Client: Which surface does this antibody Fv cover on its target, the FAD assembly factor SdhE from Legionellales?

Target: MSESESFGLQQVRWMARRGMLELDLLFNRFVDAHFLSLSIEEQVCLVDLLQEQDTTLYDWFFSTQQPEREDFVSLVSKIKHVQSV

Starting design: VH: QVQLVQSGAEVKKPGASVKVSCKASGYDIDLSVISWVRQAPGQGIEWMGWILDFLVETNYAQKVQGRVTMTTDRSTSTAYMDLRSLRSDDTAVYYCARLNFFASRKSDNRTYRGVWGQGTTVTVSS VL: DVVMTQSPLSLPVTLGQPASISCRSSQSSVDYDSKEYGNWFQQRPGQSPRRLIYKLSMKASGVPDRFSGSGSGTDFTLKISRVEAEDVGFYYCMQRNKMTYTFGGGTKVEIK

Modelled complex:
């Protein structure tokens, strides 16, 4: 429980830096505003999501593709929702 | 396939405004960062700013901050750059462009190539 | 502010000979883990710029093999192995640092 992971905010900010400006803006804005309010399960999911390549993430957020993992689908939807407001 | 087509040349007096349009085809303009740059006669390229409409984000170069507004119209797939309080040193060719570029090597084959509009000459003279 | 310094500003070359253009950034984008650096654009007379190189050494689609790029986060080089007449024009480096794009001052390539 405690050990699999509690990622610190600064560590996640590092992971959220992306080579594409669109993703960089998306993830930095989300992490700064929402990371600490996510459940532990959501935080772990975000860390896993941030392991994906930029082109895959771009397609999930800015194109028509969806991830296969159901927790990724939920998290991608949540991130898109809070950004579009 | 992917194109940015800009509005025609403009001649303006100092103190006026100009609004340059940039129509995108082949992709969804509000989901990509669109940059505006300009090039004065005999000069290099100067970045003016960008807009990403999906996140409601803009960022303007300090030199034009306060005089420029960048917008999009999703229904016409068109980006706009409005430059106010024109001076003679605003005479330039203005370009819209996608300055980032990442190409997929895999089956998705979506190439998010950088693309530049053809340029819009704006001449500011008394 | 980031300053991108290109050298030379003017580069007369003989057809068929190599050419090399350097760009130095006053601030590295590598510490930000950005992949929007090491960009090179070509602008032929009367035309819009087009991308030649991205991420230091990757050639854009349709760019001839005679163009190559190399460097690091602050020092980029564009090389043309054998200059052709169609290579005349201006060349610009570019990078993104955080949220801003910066272009180098440009290098005019001409055939002597």
């Amino acid at each position: 429980m405690s050990e699999s992971e509690s990622f610190g905010l600064q560590q996640v900010r590092w992971m959220a830096r992306r080579g594409m400006l669109e993703l960089d803006l998306l993830f930095n804005r989300f992490v700064d505003a929402h990371f600490l309010s996510l459940s532990i399960e959501e935080q772990v999911c975000l860390v896993d999501l941030l392991q994906e390549q930029d082109t895959t993430l771009y397609d999930w957020f800015f194109s028509t593709q969806q991830p296969e993992r159901e927790d990724f689908v939920s998290l991608v939807s949540k991130i898109k929702h809070v950004q579009s407001v | 396939q992917v194109q940015l087509v800009q509005s025609g040349a403009e001649v303006k007096k100092p103190g006026a405004s100009v609004k340059v349009s940039c129509k995108a085809s082949g992709y969804d303009i509000d989901l990509s960062v669109i940059s505006w740059v300009r090039q004065a006669p005999g000069q290099g390229i100067e970045w003016m700013g960008w807009i990403l409409d999906f996140l409601v984000e803009t960022n303007y170069a300090q030199k034009v901050q306060g005089r420029v507004t960048m917008t999009t119209d999703r229904s016409t797939s068109t980006a706009y750059m409005d430059l106010r309080s024109l001076r003679s040193d605003d005479t330039a060719v203005y370009y819209c462009a996608r300055l980032n570029f990442f190409a997929s090597r895999k089956s998705d084959n979506r190439t998010y190539r950088g693309v530049w509009g053809q340029g819009t000459t704006v001449t500011v003279s008394s | 502010d980031v300053v991108m310094t290109q050298s030379p500003l003017s580069l007369p070359v003989t057809l068929g000979q190599p050419a090399s253009i350097s760009c130095r950034s006053s601030q590295s984008s590598v510490d930000y883990d950005s992949k929007e650096y090491g960009n090179w654009f070509q602008q032929r007379p009367g035309q819009s710029p087009r991308r030649l190189i991205y991420k230091l050494s990757m050639k854009a689609s349709g760019v001839p093999d005679r163009f190559s790029g190399s460097g690091s986060g602050t020092d980029f080089t564009l090389k043309i192995s054998r200059v052709e007449a169609e290579d005349v024009g201006f060349y610009y480096c570019m990078q993104r640092n955080k949220m801003t794009y910066t272009f180098g001052g440009g290098t005019k390539v001409e055939i002597k």

Consultant: It covers several helices and an adjoining loop, where hydrophobic side chains lie among charged ones. Every structure and outcome here is computed, with no experiment to confirm it. Numbering is sequential along each chain. Binder residues are marked heavy or light; all others belong to the target.

Client: If a mutant with heavy L52I and light R96D were made, would it lose grip?

Consultant: Yes, its predicted grip loosens greatly. Originally, heavy L52 in CDR-H2 rests against E22 and L25, while light R96 in CDR-L3 touches L21, hydrogen-bonds to the G19 backbone and pairs with D24. Aspartate might repel D24, but the mutant has no reliable pose to show this.

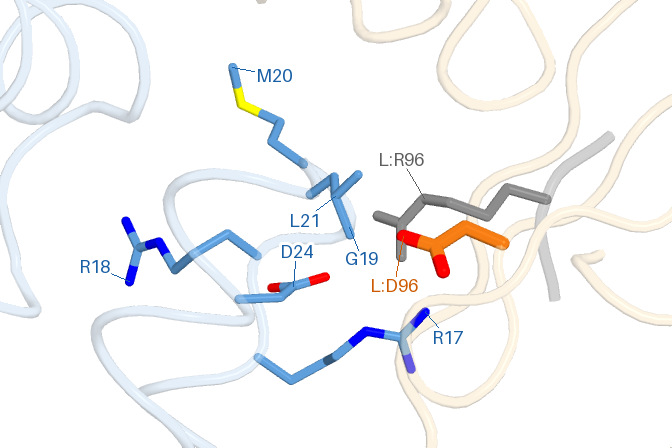
Light R96D beside target G19, L21 and D24, with the old side chain gray, the new one orange and target residues blue. Only one of the repeated predictions is pictured each time, with dashes for its possible hydrogen bonds; only those that persist from model to model count as bonds in the text.

Client: Do heavy L31N, heavy L52K and light R96S weaken binding?

Consultant: Yes, predicted binding falls sharply, so the starting design remains the baseline. Those two positions change again, along with heavy L31 in CDR-H1, which contacts Y58 and F62. Losing hydrophobic packing may hurt, but the mutant's placement is too uncertain to assign blame.

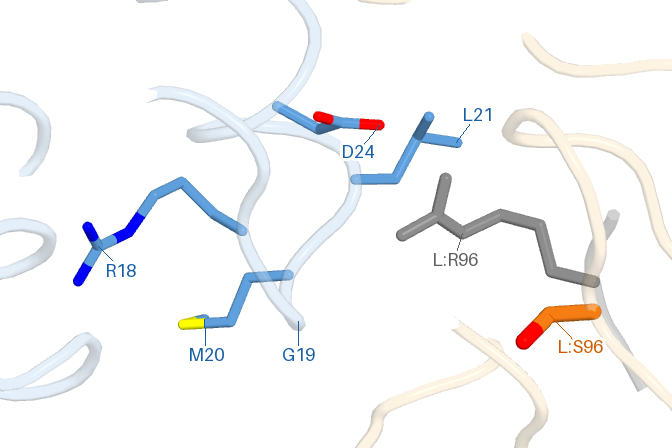
Light R96S near target G19, L21 and D24, with the mutant laid onto the earlier pose.

Client: True or false: a mutant with heavy V56R and light D33N binds about as well as the baseline?

Consultant: False; it is predicted to bind better and becomes the baseline. Heavy V56 has no steady partner, whereas the longer arginine reaches V85. Light N33 in CDR-L1 settles against R17, which aspartate only grazes, and light E36 gains contact with G19. Either mutation could be responsible.

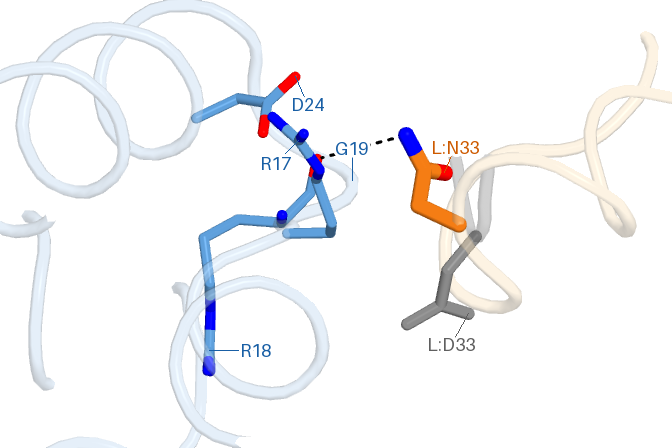
Light D33N with target R17, R18 and G19.

Client: How would you characterise heavy Y112F?

Consultant: Neutral: modelled binding is about the same, and tyrosine stays. Without its hydroxyl, this CDR-H3 residue loses steady contact with Y58. Light N33 also leaves R17, while heavy R105 meets D59, perhaps compensating.

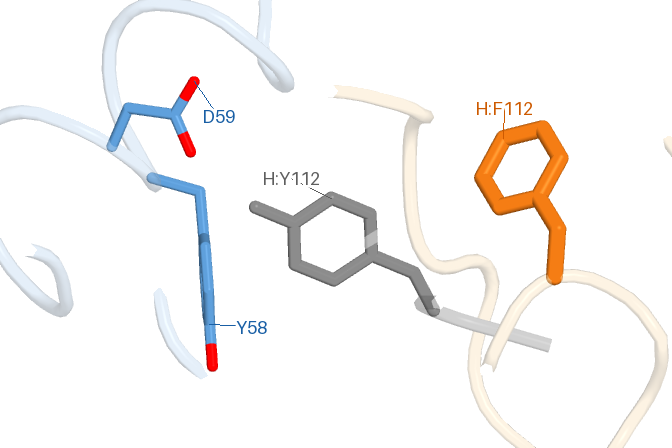
Heavy Y112F with target Y58 and D59.

Client: Would a heavy L31K mutant lose grip?

Consultant: No, its predicted grip tightens, and the mutation is kept. Lysine preserves leucine's packing against F62, plausibly through its long hydrocarbon stem, and its backbone hydrogen-bonds to Y58. That bond may outweigh the contact lost between heavy L55 and Q83.

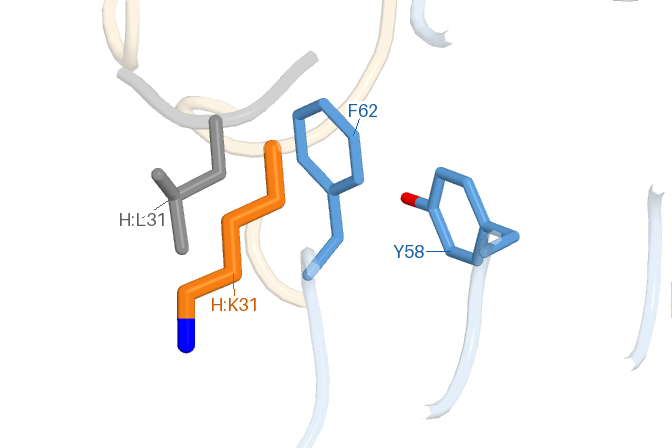
Heavy L31K with target Y58 and F62.

Client: Do heavy V33L and heavy S104L weaken binding?

Consultant: Yes, in the prediction, so neither is kept. Heavy L33 retains valine's contacts with L21 and E22, and heavy position 104 merely brushes the target either way. Heavy K31 loses its bond to Y58, suggesting that added bulk disturbs CDR-H1.

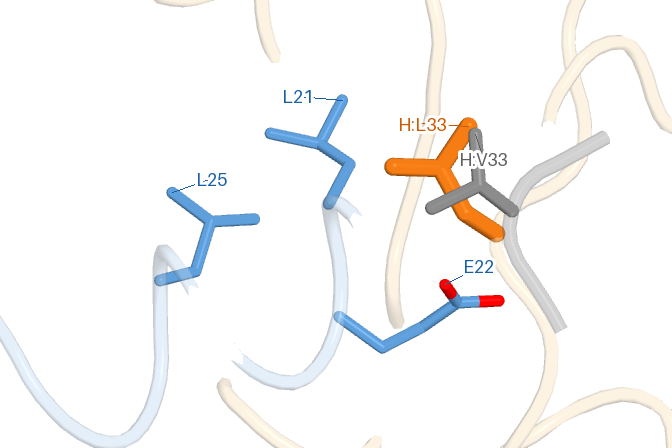
Heavy V33L with target L21, E22 and L25.

Client: Suppose I claim that heavy S32A with light D31L binds about like the baseline. True or false?

Consultant: True, as modelled, and the baseline stands. Alanine gives up serine's hydrogen bond to Y58, possibly offset by heavy R56 gaining contact with V85. Light position 31 only skims W14 and R17 with either side chain.

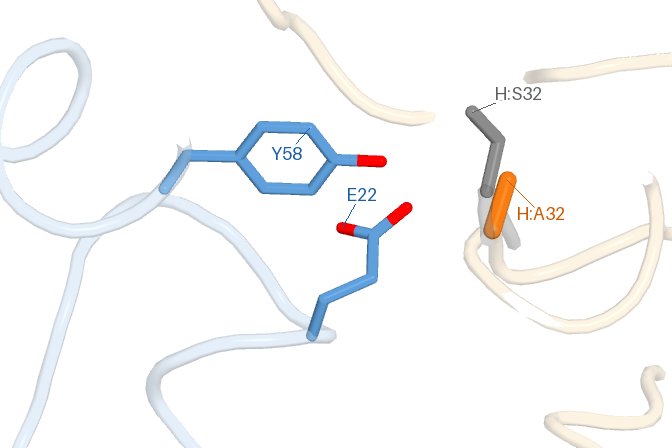
Heavy S32A with target E22 and Y58.

Client: What is the effect of heavy L55Y, heavy N100R and light R96N?

Consultant: Strongly unfavourable: predicted binding suffers, and all three are dropped. Light N96 loses arginine's bonds to the R18 and G19 backbones and its salt bridge with D24. Heavy Y55 still covers L25 and L26 and adds F62 and Q83, but loses the backbone bond to R29. Heavy R100 forms a salt bridge with E22. The whole pose shifts, so the new contacts may come at the cost of overall fit.

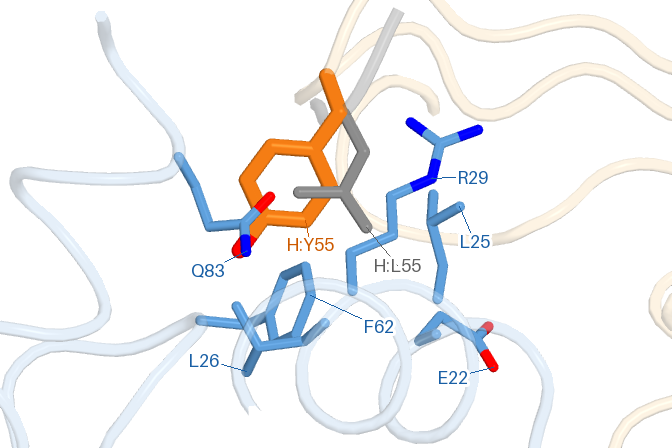
Heavy L55Y among target L25, L26, R29 and F62.

Client: Would heavy F101N, light D31Q and light M99Y loosen the grip?

Consultant: No, it is expected to tighten, and all three join the baseline. Light Y99 spans L21 and L25, where methionine reaches only L25. Heavy position 101 still lacks a steady partner, and light Q31 hardly meets W14. The ring's broader coverage is a plausible cause, though it is not isolated.

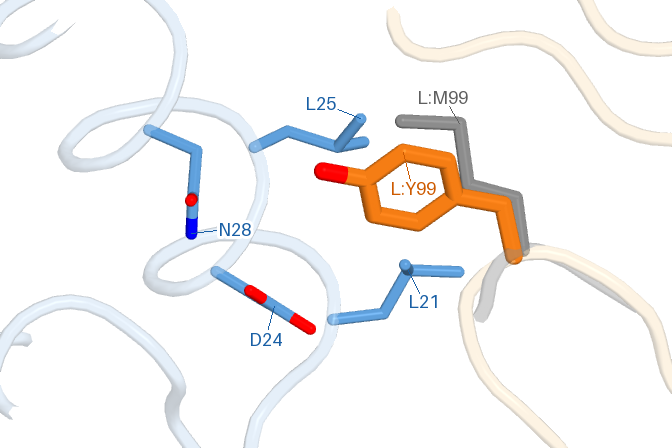
Light M99Y with target L21, D24 and L25.

Client: Does heavy L55V weaken binding?

Consultant: Yes, computed binding weakens, so leucine stays. Valine keeps the backbone bond to R29 and the contact with Q83 but loses L25 and L26. It is apparently too short to reach that hydrophobic pair.

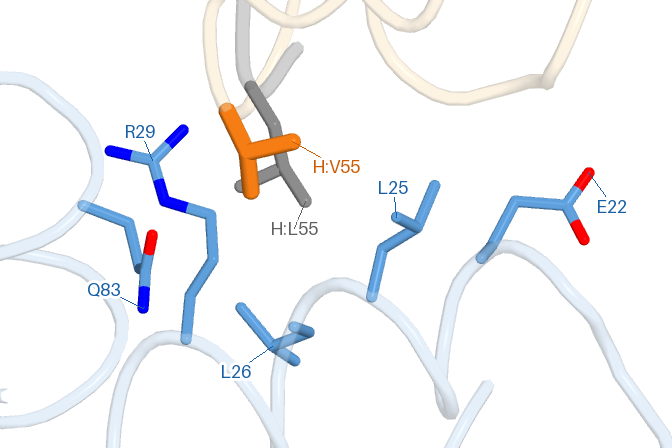
Heavy L55V with target L25, L26, R29 and Q83.

Client: True or false: heavy V33L with heavy Y112K matches the baseline?

Consultant: False; the mutant is predicted to bind worse and is set aside. Heavy L33 loses the backbone bond to E22. Heavy K112 forfeits tyrosine's packing against M20 and Y58 and its bond to D59, forming no steady contact despite that acid's opposite charge. A new bond from light Y99 to D24 seems insufficient compensation.

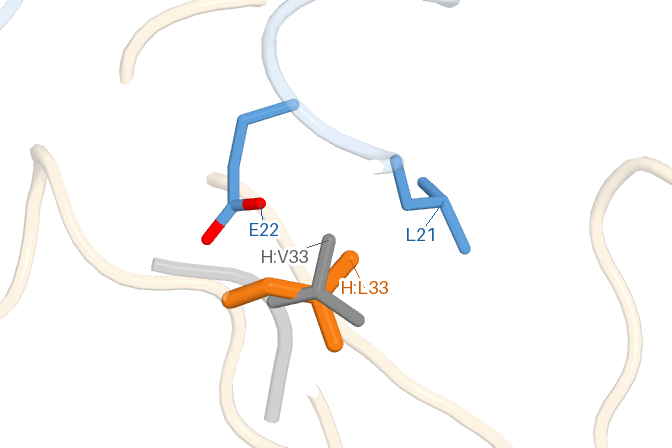
Heavy V33L with target L21 and E22.

Client: Characterise heavy V33F, heavy F54L and heavy L55Q together.

Consultant: Very unfavourable for predicted binding; none is kept. Heavy F33 and heavy L54 retain their positions' partners, but polar heavy Q55 loses L26, R29 and Q83 while bonding to the E22 backbone. Light Y101 also leaves L21. Poorer hydrophobic coverage may explain the fall.

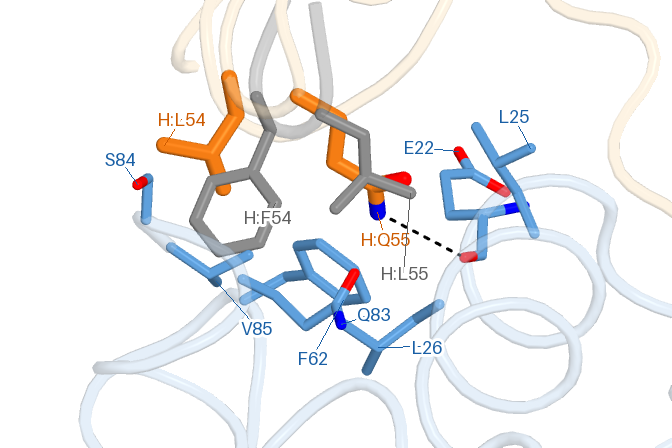
Heavy L55Q and heavy F54L near target E22, L25, L26 and F62.

Client: Would a mutant with heavy N100Q and light Y32G lose grip?

Consultant: No, its modelled grip tightens, making it the baseline. One methylene longer, heavy Q100 keeps the bond to E22 and also lies against L21, bonding to its backbone. Light G32 gives up tyrosine's hold on R17 and D24 but may let CDR-L1 settle differently: light Q31 now meets R17, and light N33 bonds to W14, backbone to backbone. Light R96 loses its salt bridge with D24, so that pairing looks dispensable here. The two mutations' contributions cannot be separated.

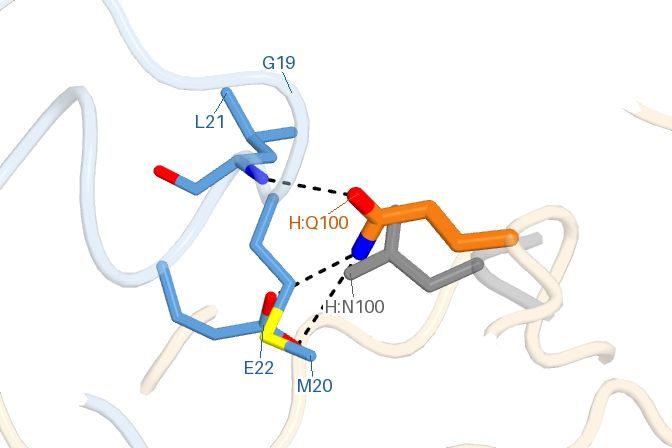
Heavy N100Q with target M20, L21 and E22.

Client: Do heavy F54L, heavy L55D and light K98Y weaken binding?

Consultant: Yes, severely in the prediction, and the baseline holds. Heavy D55 pairs with R29 but abandons L25 and L26, heavy L54 leaves F62, and heavy Q100 loses L21. Light Y98 gains contact with R17. Salt bridges also form elsewhere, yet they apparently cannot replace hydrophobic packing.

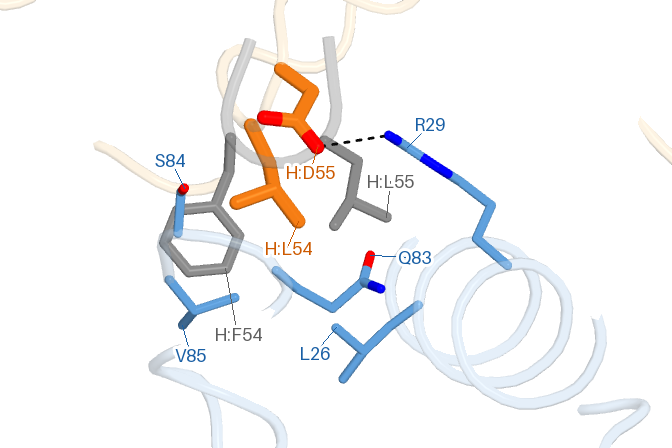
Heavy L55D and heavy F54L near target L26, R29 and V85, with the old binder laid onto the new pose.

Client: True or false: heavy F54A, light S34W and light Y99K leave binding about equal?

Consultant: True, by prediction, so they are not adopted. Heavy A54 still touches F62. Light W34 trades serine's hydrogen bonds to R17 and R18 for packing that extends to G19. Light K99 keeps only L25, while light R96 regains its pairing with D24. Gains and losses may cancel.

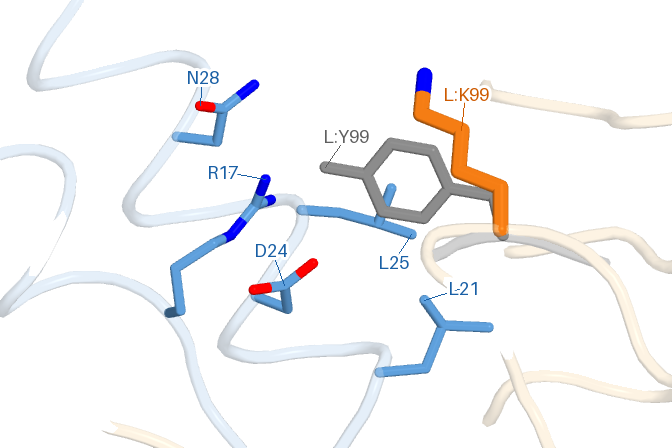
Light Y99K with target R17, L21, D24 and L25.

Client: Which design comes out best overall?

Consultant: The one carrying heavy L31K, V56R, N100Q and F101N with light D31Q, Y32G, D33N and M99Y. It is predicted to bind far better than the start, with a confidently modelled interface.

Final design: VH: QVQLVQSGAEVKKPGASVKVSCKASGYDIDKSVISWVRQAPGQGIEWMGWILDFLRETNYAQKVQGRVTMTTDRSTSTAYMDLRSLRSDDTAVYYCARLQNFASRKSDNRTYRGVWGQGTTVTVSS VL: DVVMTQSPLSLPVTLGQPASISCRSSQSSVQGNSKEYGNWFQQRPGQSPRRLIYKLSMKASGVPDRFSGSGSGTDFTLKISRVEAEDVGFYYCMQRNKYTYTFGGGTKVEIK

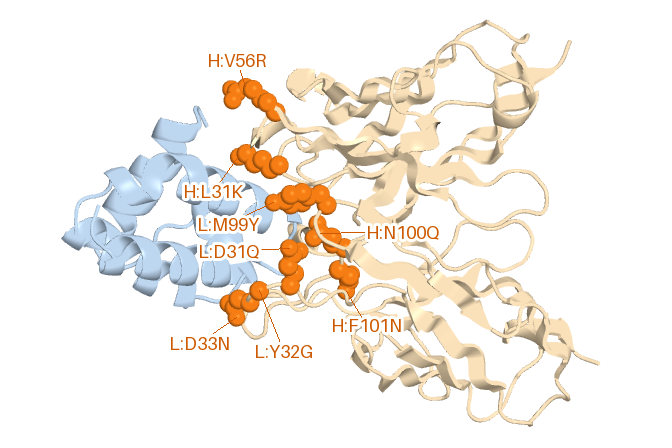
The final complex, with the target pale blue, the binder pale orange and side chains that differ from the start as orange spheres.

Client: What does this target want from a binder?

Consultant: The predictions favour hydrophobic cover over L21, L25 and L26, edged with hydrogen bonds. Heavy V33, heavy W50, heavy L55 and light Y101 supply that cover. Single mutations support leucine at heavy 55, for reach, and lysine at heavy 31, beside Y58 and F62. Combined mutations suggest glutamine at heavy 100 for L21 and E22, tyrosine at light 99, arginine at heavy 56, and glycine and asparagine at light 32 and 33.

They disfavour shorter or polar side chains at heavy 55, even when a salt bridge results. Enlarging heavy V33 or replacing heavy L52 or light R96 always accompanies weaker predicted binding, though none is changed alone. The safer choice is to keep all three, with that arginine bonded to the backbone of the target's R18 and G19.